Replacements in an antibody Fv at a mixed greasy and charged protein surface

The target is a ketosteroid isomerase-related protein from Actinomycetes, and the binder is an antibody Fv. The site poses a mixed chemical problem. Helices and strands present greasy side chains, with acidic and basic residues set close among them, so a binder has to bury hydrophobic surface without leaving charges unpaired. Structures and outcomes alike are computed; nothing here has been measured.

Target sequence: MRTPEETVRAVAAGVCRLMRGGLTDAEETAQLDALAACYAEETDVCHPFDPVGGTPLRSRAALREHFGAGGRPAGVERYDVVDDRVHLTPDPEVVVFEFRYAGVIDGRAFTLPCIFVVRVRDGEIVESRDYVDHLAGARAFGRLPALAAALTAAQPT

Starting design, heavy chain then light chain: VH: QVQLQESGPGLVKPSETLSLTCTVSGGSIISSKVYPGWIRQPPGKGLEWIGSIQYSGGTRYNPSLKSRVTISVDTSKNQFSLKMNSMTAADTAVYYCARDEYLTGPYPNGSGVYAMDYWGQGTLVTVSS VL: QSALTQPPSVSGAPGQRVAISCTGSSATLWLWQPMHWYQQLPRTAPKLLIYGDNNRPSGVPDRFSGSQSGTSASLVITGLQPEDEADYFCQSPGNIRGRRVFGTGTKVTVL

Binder residues carry the prefix H: or L:, and residues without a prefix belong to the target. Numbers run sequentially along each chain, not in an antibody numbering scheme. Each variant is compared with the incumbent, the best design so far, which at first is the starting design.

The first variant joins L:W32D + L:D53Y. In the incumbent, L:W32 in CDR-L1 only grazes R143, while L:D53 in CDR-L2 forms a salt bridge with that same arginine. The variant is a poorer predicted binder, and the incumbent stays. Neither new side chain is placed with confidence. A likely contributor is the loss of the negative charge at L:53 that pairs with R143, though the two replacements are not separated.

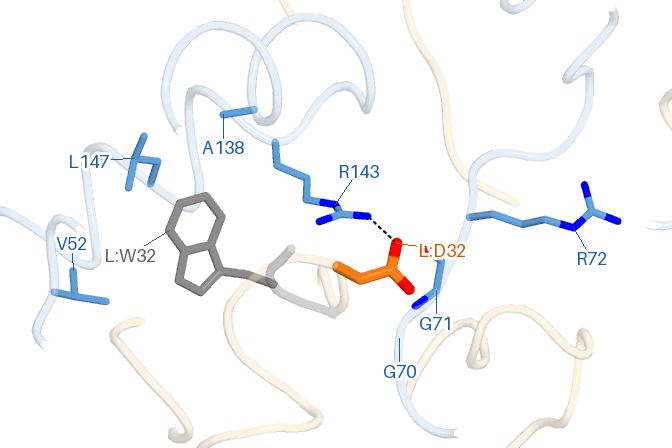
L:W32D, old side chain gray and new one orange, with target residues including G70, R72 and R143 in blue. Here and below, any dashes link polar atoms that lie close in one sampled model; the discussion ignores those that don't recur across predictions.

The next variant carries H:S56G + H:Y61P + H:S111T + L:T28I. Of the four original residues, only H:S111, in CDR-H3, has a steady target contact, an H-bond to R108. The prediction shows essentially no change, so the incumbent is kept. H:T111 merely skims D106, R108 and F141, L:I28 brushes H66, and H:N109 loses its H-bond to the backbone of R139. The contacts do not show what offsets these losses.

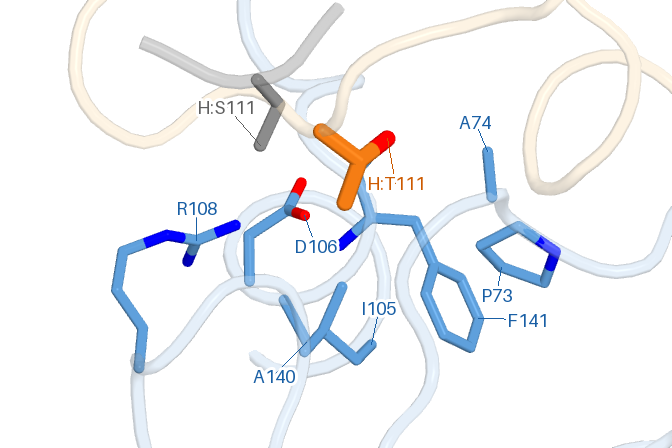
H:S111T, with target residues including D106, R108 and F141.

Now H:Y102F + L:L29R. H:Y102, in CDR-H3, packs against A74 and H-bonds to D106; L:L29, in CDR-L1, has no steady contact. This variant comes out behind in the prediction and is set aside. No reliable placement emerges for either new residue. Phenylalanine lacks the hydroxyl that tyrosine can offer D106, which may be part of the cost, but L:L29R could contribute too.

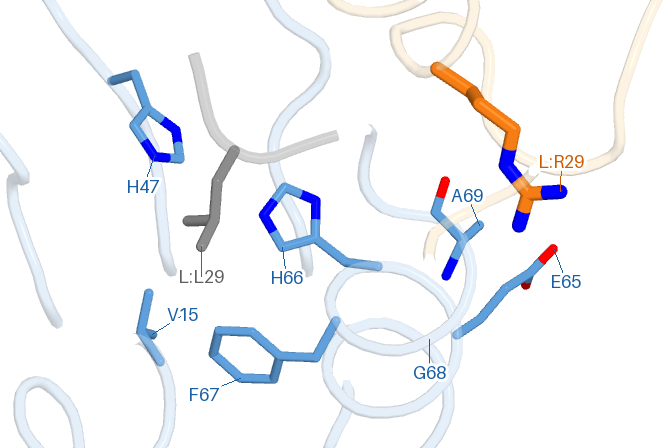
L:L29R, laid onto the earlier design's pose, with target residues including E65, H66 and F67.

L:L29 changes again in L:L29E + L:Q33W. L:Q33, also in CDR-L1, uses its side chain to H-bond to the backbone of A69. The pair is expected to reduce affinity, and the incumbent stands. The new side chains have no dependable modelled position. Tryptophan is far bulkier than glutamine and lacks its amide, so losing the bond to A69 is a plausible reason, with the share of L:L29E unknown.

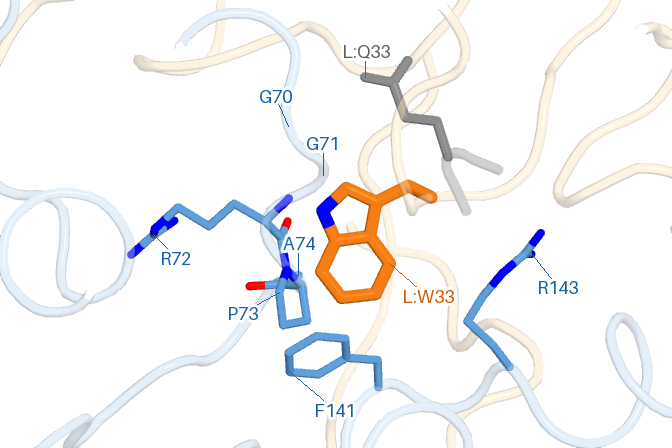
L:Q33W, laid onto the earlier design's pose, with target residues including G71, F141 and R143.

H:Y55F + H:S111D comes next. H:Y55, in CDR-H2, has no steady contact, and H:S111 holds its H-bond to R108. The result is a poorer predicted binder, and neither replacement is retained. Both new residues lack a confident placement. The aspartate could pair with R108, but it also brings negative charge near D106; that repulsion may outweigh the gain, if H:Y55F is not the cause.

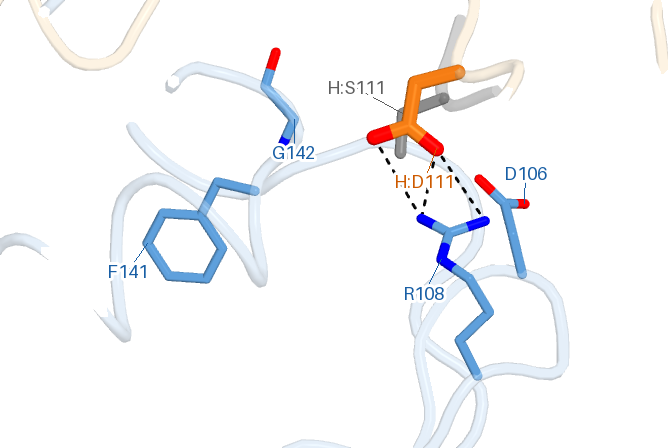
H:S111D, with target residues D106, R108, F141 and G142.

L:T28P + L:G94Q alters CDR-L1 and CDR-L3 at two residues without steady target contacts. The variant is a better predicted binder and becomes the incumbent, carrying both replacements forward. Neither new residue gains a steady contact of its own. The gains appear on the heavy chain: the H:Y55 side chain H-bonds to the backbone of R72, and the backbones of H:S56 and G22 bond to each other. How the light-chain changes lead to this is not evident from the contacts.

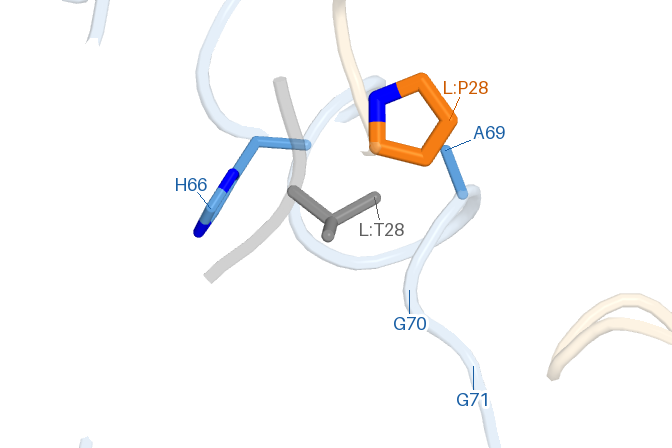
L:T28P, with target residues H66, A69, G70 and G71.

H:Y102F returns, this time with L:R97Q. H:Y102 still packs on A74 and H-bonds to D106. L:R97, in CDR-L3, forms a salt bridge with E28 and packs on L32 and G68, although the positive charge of R64 lies nearby. The pair is expected to reduce affinity, so the incumbent remains. The modelled placements are not confident. Glutamine is polar but uncharged and cannot replace the salt bridge to E28, a probable loss alongside that of the tyrosine hydroxyl.

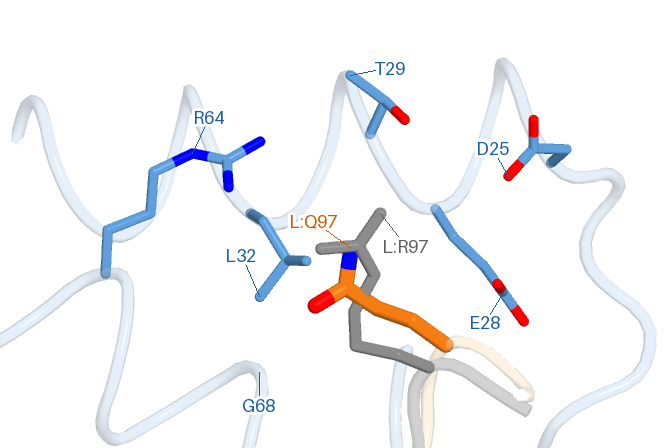
L:R97Q, with target residues including D25, E28 and L32.

In H:S111I + L:L31F, the serine now only skims D106, A140, F141 and G142, while L:L31 in CDR-L1 packs on G70. The variant comes out ahead in the prediction, and both replacements enter the incumbent. H:I111 packs on I105, F141 and G142, whereas L:F31 has no steady contact and the H:N109 backbone loses its H-bond to R108. The likeliest benefit is a greasy side chain meeting a greasy patch at H:111, though the pair is tested only together.

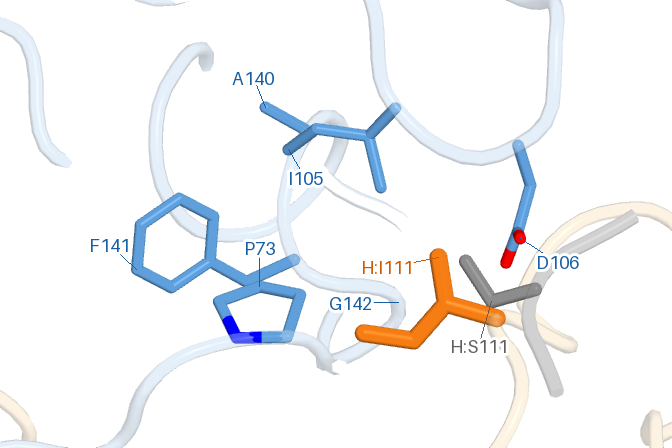
H:S111I, with target residues including I105, F141 and G142.

H:I111W + L:Q94N + L:N95H follows. H:I111 packs as just described, L:Q94 brushes R72, and L:N95 packs on A69. This is a much poorer predicted binder, and the incumbent stays. None of the three new side chains settles into a trustworthy position. Tryptophan is much larger than isoleucine and may not fit the same space, but the light-chain replacements cannot be excluded as causes.

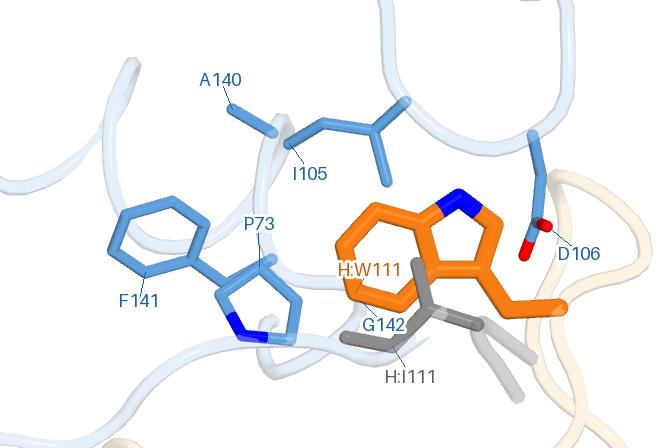
H:I111W, with target residues including I105, F141 and G142.

L:W32L + L:I96Y replaces a tryptophan that grazes R143 and an isoleucine in CDR-L3 that packs on L18 and R72 while its backbone bonds with that of G70. The variant is a poorer predicted binder and is not adopted. Yet L:L32 packs on F141, L:Y96 adds F67 to the contacts kept from isoleucine, and L:F31 now packs on G137 and F141. The contacts do not explain the decline.

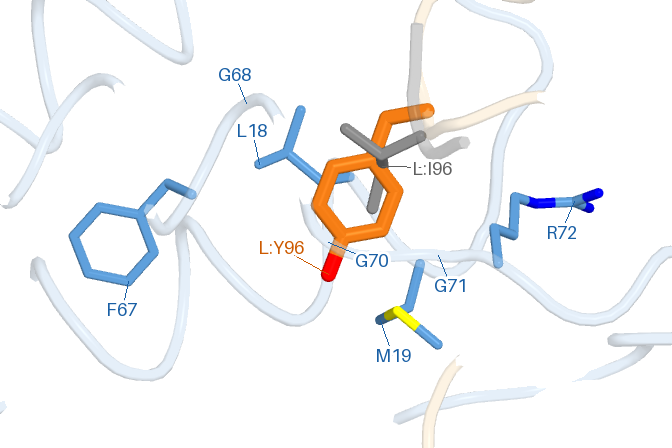
L:I96Y, with target residues including L18, F67 and R72.

L:I96E + L:R97Y alters the same loop. L:I96 has the contacts just given, and L:R97 forms salt bridges with D25 and E28, packs on L32 and H-bonds to T29. Affinity is expected to fall sharply, and the incumbent holds. Neither residue is placed confidently. Together the replacements add a negative charge and remove a positive one beside D25 and E28, a likely mismatch of charge.

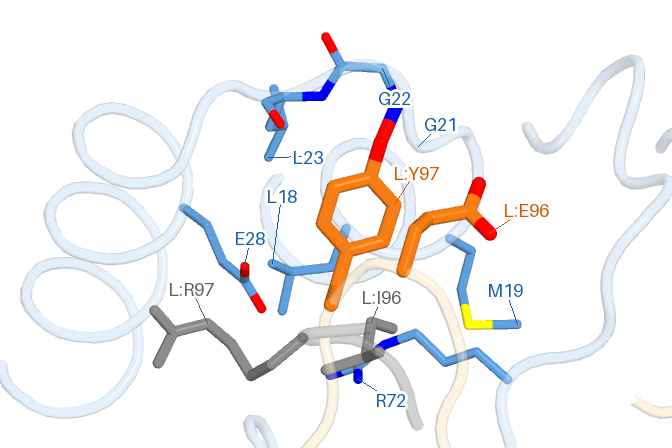
L:R97Y and L:I96E, with target residues including L18, E28 and R72.

A wider variant combines H:R60N + H:Y114L + L:F31Y + L:P34F. H:R60 in CDR-H2 H-bonds to the backbone of L23 and pairs with E28; H:Y114 in CDR-H3 packs on A74; L:F31 has no steady contact; and L:P34 packs on R143. The prediction puts this variant far behind, and nothing is carried forward. All four new residues lack a confident pose. Loss of the aromatic ring at H:114 may contribute, but no single replacement can be blamed.

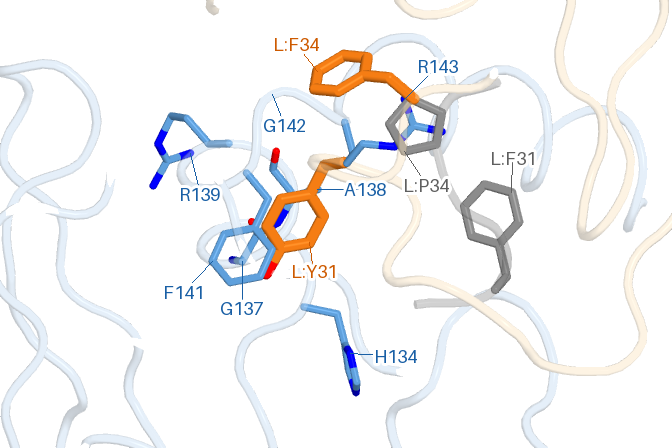
L:F31Y and L:P34F, laid onto the earlier design's pose, with target residues including H134, F141 and R143.

L:F31Y appears again, now with L:I96A. L:F31 still has no steady contact, while L:I96 packs on L18 and R72. The variant is a far poorer predicted binder, and the incumbent is unchanged. The model does not place either new residue with confidence. Alanine is probably too small to fill the space isoleucine occupies, although L:F31Y may also matter.

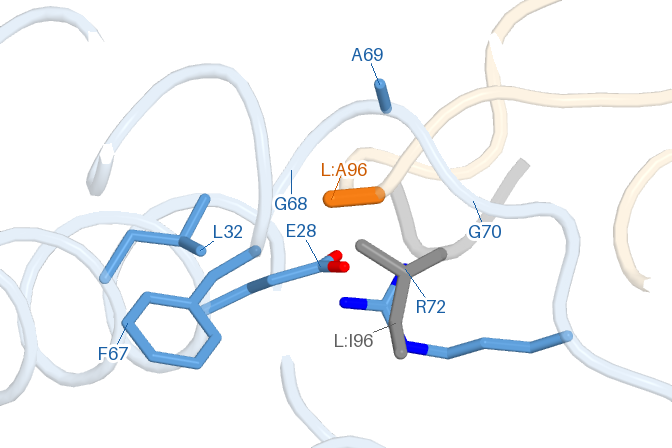
L:I96A, with target residues including F67, G70 and R72.

H:Y102W + H:Y114H changes two tyrosines that both pack on A74, the first also H-bonding to D106. Predicted binding drops by a large margin, and the incumbent is retained. Neither new side chain has a confident position. Both replacements remove a tyrosine hydroxyl, and at H:102 that group has a partner in D106, so its loss is a reasonable but unisolated explanation.

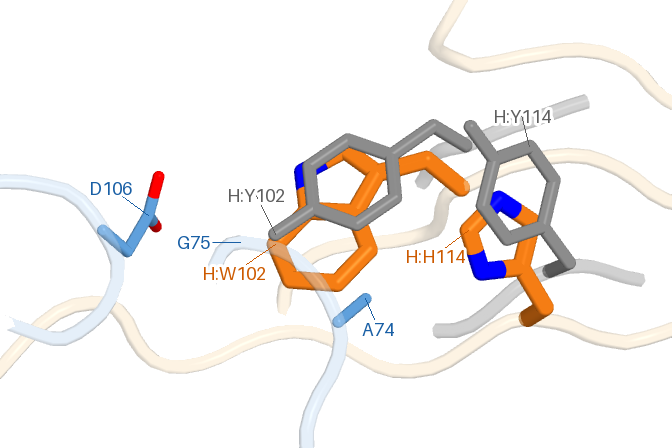
H:Y102W and H:Y114H, with target residues A74, G75 and D106.

L:W32L + L:I96Y comes back, joined by H:G110S + L:N95G. H:G110, in CDR-H3, has no steady contact, and L:N95 packs on A69; the other two old residues touch the target as before. This variant is a better predicted binder, and all four replacements join the incumbent. L:Y96 packs on L18, M19, E28 and R72, and its side chain H-bonds to the backbone of F67. The backbones of L:G95 and G70 bond, as does the H:S110 backbone to R108, while H:R60 loses its contacts with L23 and E28. Since L:W32L + L:I96Y alone falls short, the added pair makes the difference, perhaps partly because glycine's small size lets the L:95 backbone sit close to G70.

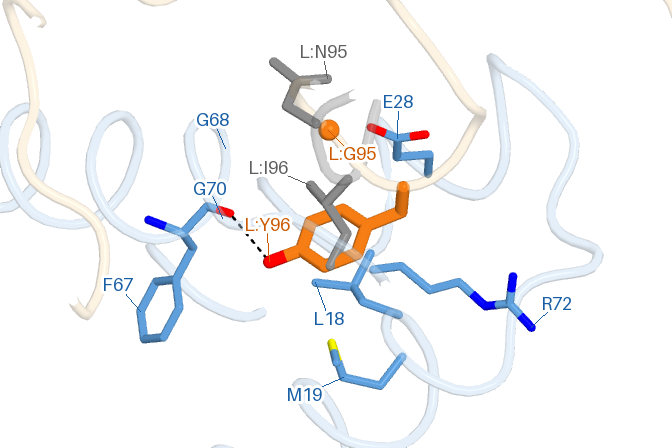
L:I96Y and L:N95G, with target residues including L18, F67 and G70.

The next variant is H:Y102K + H:T104P + H:G105P, all in CDR-H3. H:Y102 packs on A74 and D106 and H-bonds to D106; the other two have no steady contact. It is expected to enhance affinity and becomes the incumbent. H:K102 forms a salt bridge with D106, H:Y107 newly packs on G142 and L144, and L:W30 loses its packing on R143. Opposite charges at H:102 and D106 offer a likely reason, although the prolines, still without steady contacts, may help too.

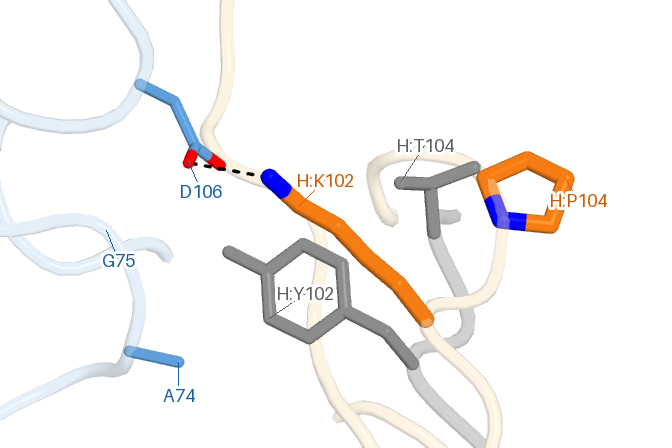
H:Y102K and H:T104P, with target residues A74, G75 and D106.

That last variant is the overall best, and it ranks far better than the starting design in the prediction. Its interface is modelled with confidence.

Final design, heavy chain then light chain: VH: QVQLQESGPGLVKPSETLSLTCTVSGGSIISSKVYPGWIRQPPGKGLEWIGSIQYSGGTRYNPSLKSRVTISVDTSKNQFSLKMNSMTAADTAVYYCARDEKLPPPYPNSIGVYAMDYWGQGTLVTVSS VL: QSALTQPPSVSGAPGQRVAISCTGSSAPLWFLQPMHWYQQLPRTAPKLLIYGDNNRPSGVPDRFSGSQSGTSASLVITGLQPEDEADYFCQSPQGYRGRRVFGTGTKVTVL

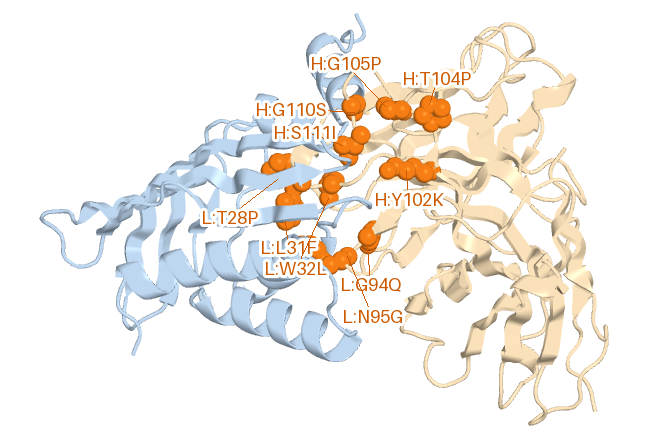
The whole final complex, target pale blue and binder pale orange, with side chains that differ from the start as orange spheres.

What the predictions favor is a binder that sorts its chemistry by neighborhood. Beside D25 and E28 they favor positive charge: L:R97 and L:R99 pair there in the final model, with H:K66 also reaching D25, and both variants that remove L:R97 fare worse, though never alone. Beside R143 they favor the negative charge of L:D53. Facing D106, H:102 does best with lysine; tyrosine serves, while phenylalanine and tryptophan appear only in losing combinations.

In the greasy region, H:111 favors isoleucine, of middling size, against I105 and F141. Threonine there brings no clear change, and aspartate and tryptophan accompany losses. L:W30, never varied, fills a pocket lined by L112, V132 and F141 and H-bonds to H134. L:L29 packs on V52 and L147, and charged replacements there accompany losses. H:Y114 is best left as tyrosine against A74.

L:96 wants a side chain with enough surface to cover L18 and R72. Tyrosine succeeds only alongside L:N95G and H:G110S, while alanine and glutamate appear in much weaker variants. The things to avoid are negative charge near D25, E28 or D106, excess bulk at H:111, and the loss of charges that already have partners. Because most replacements are tested in combination, these remain predicted preferences rather than proven rules.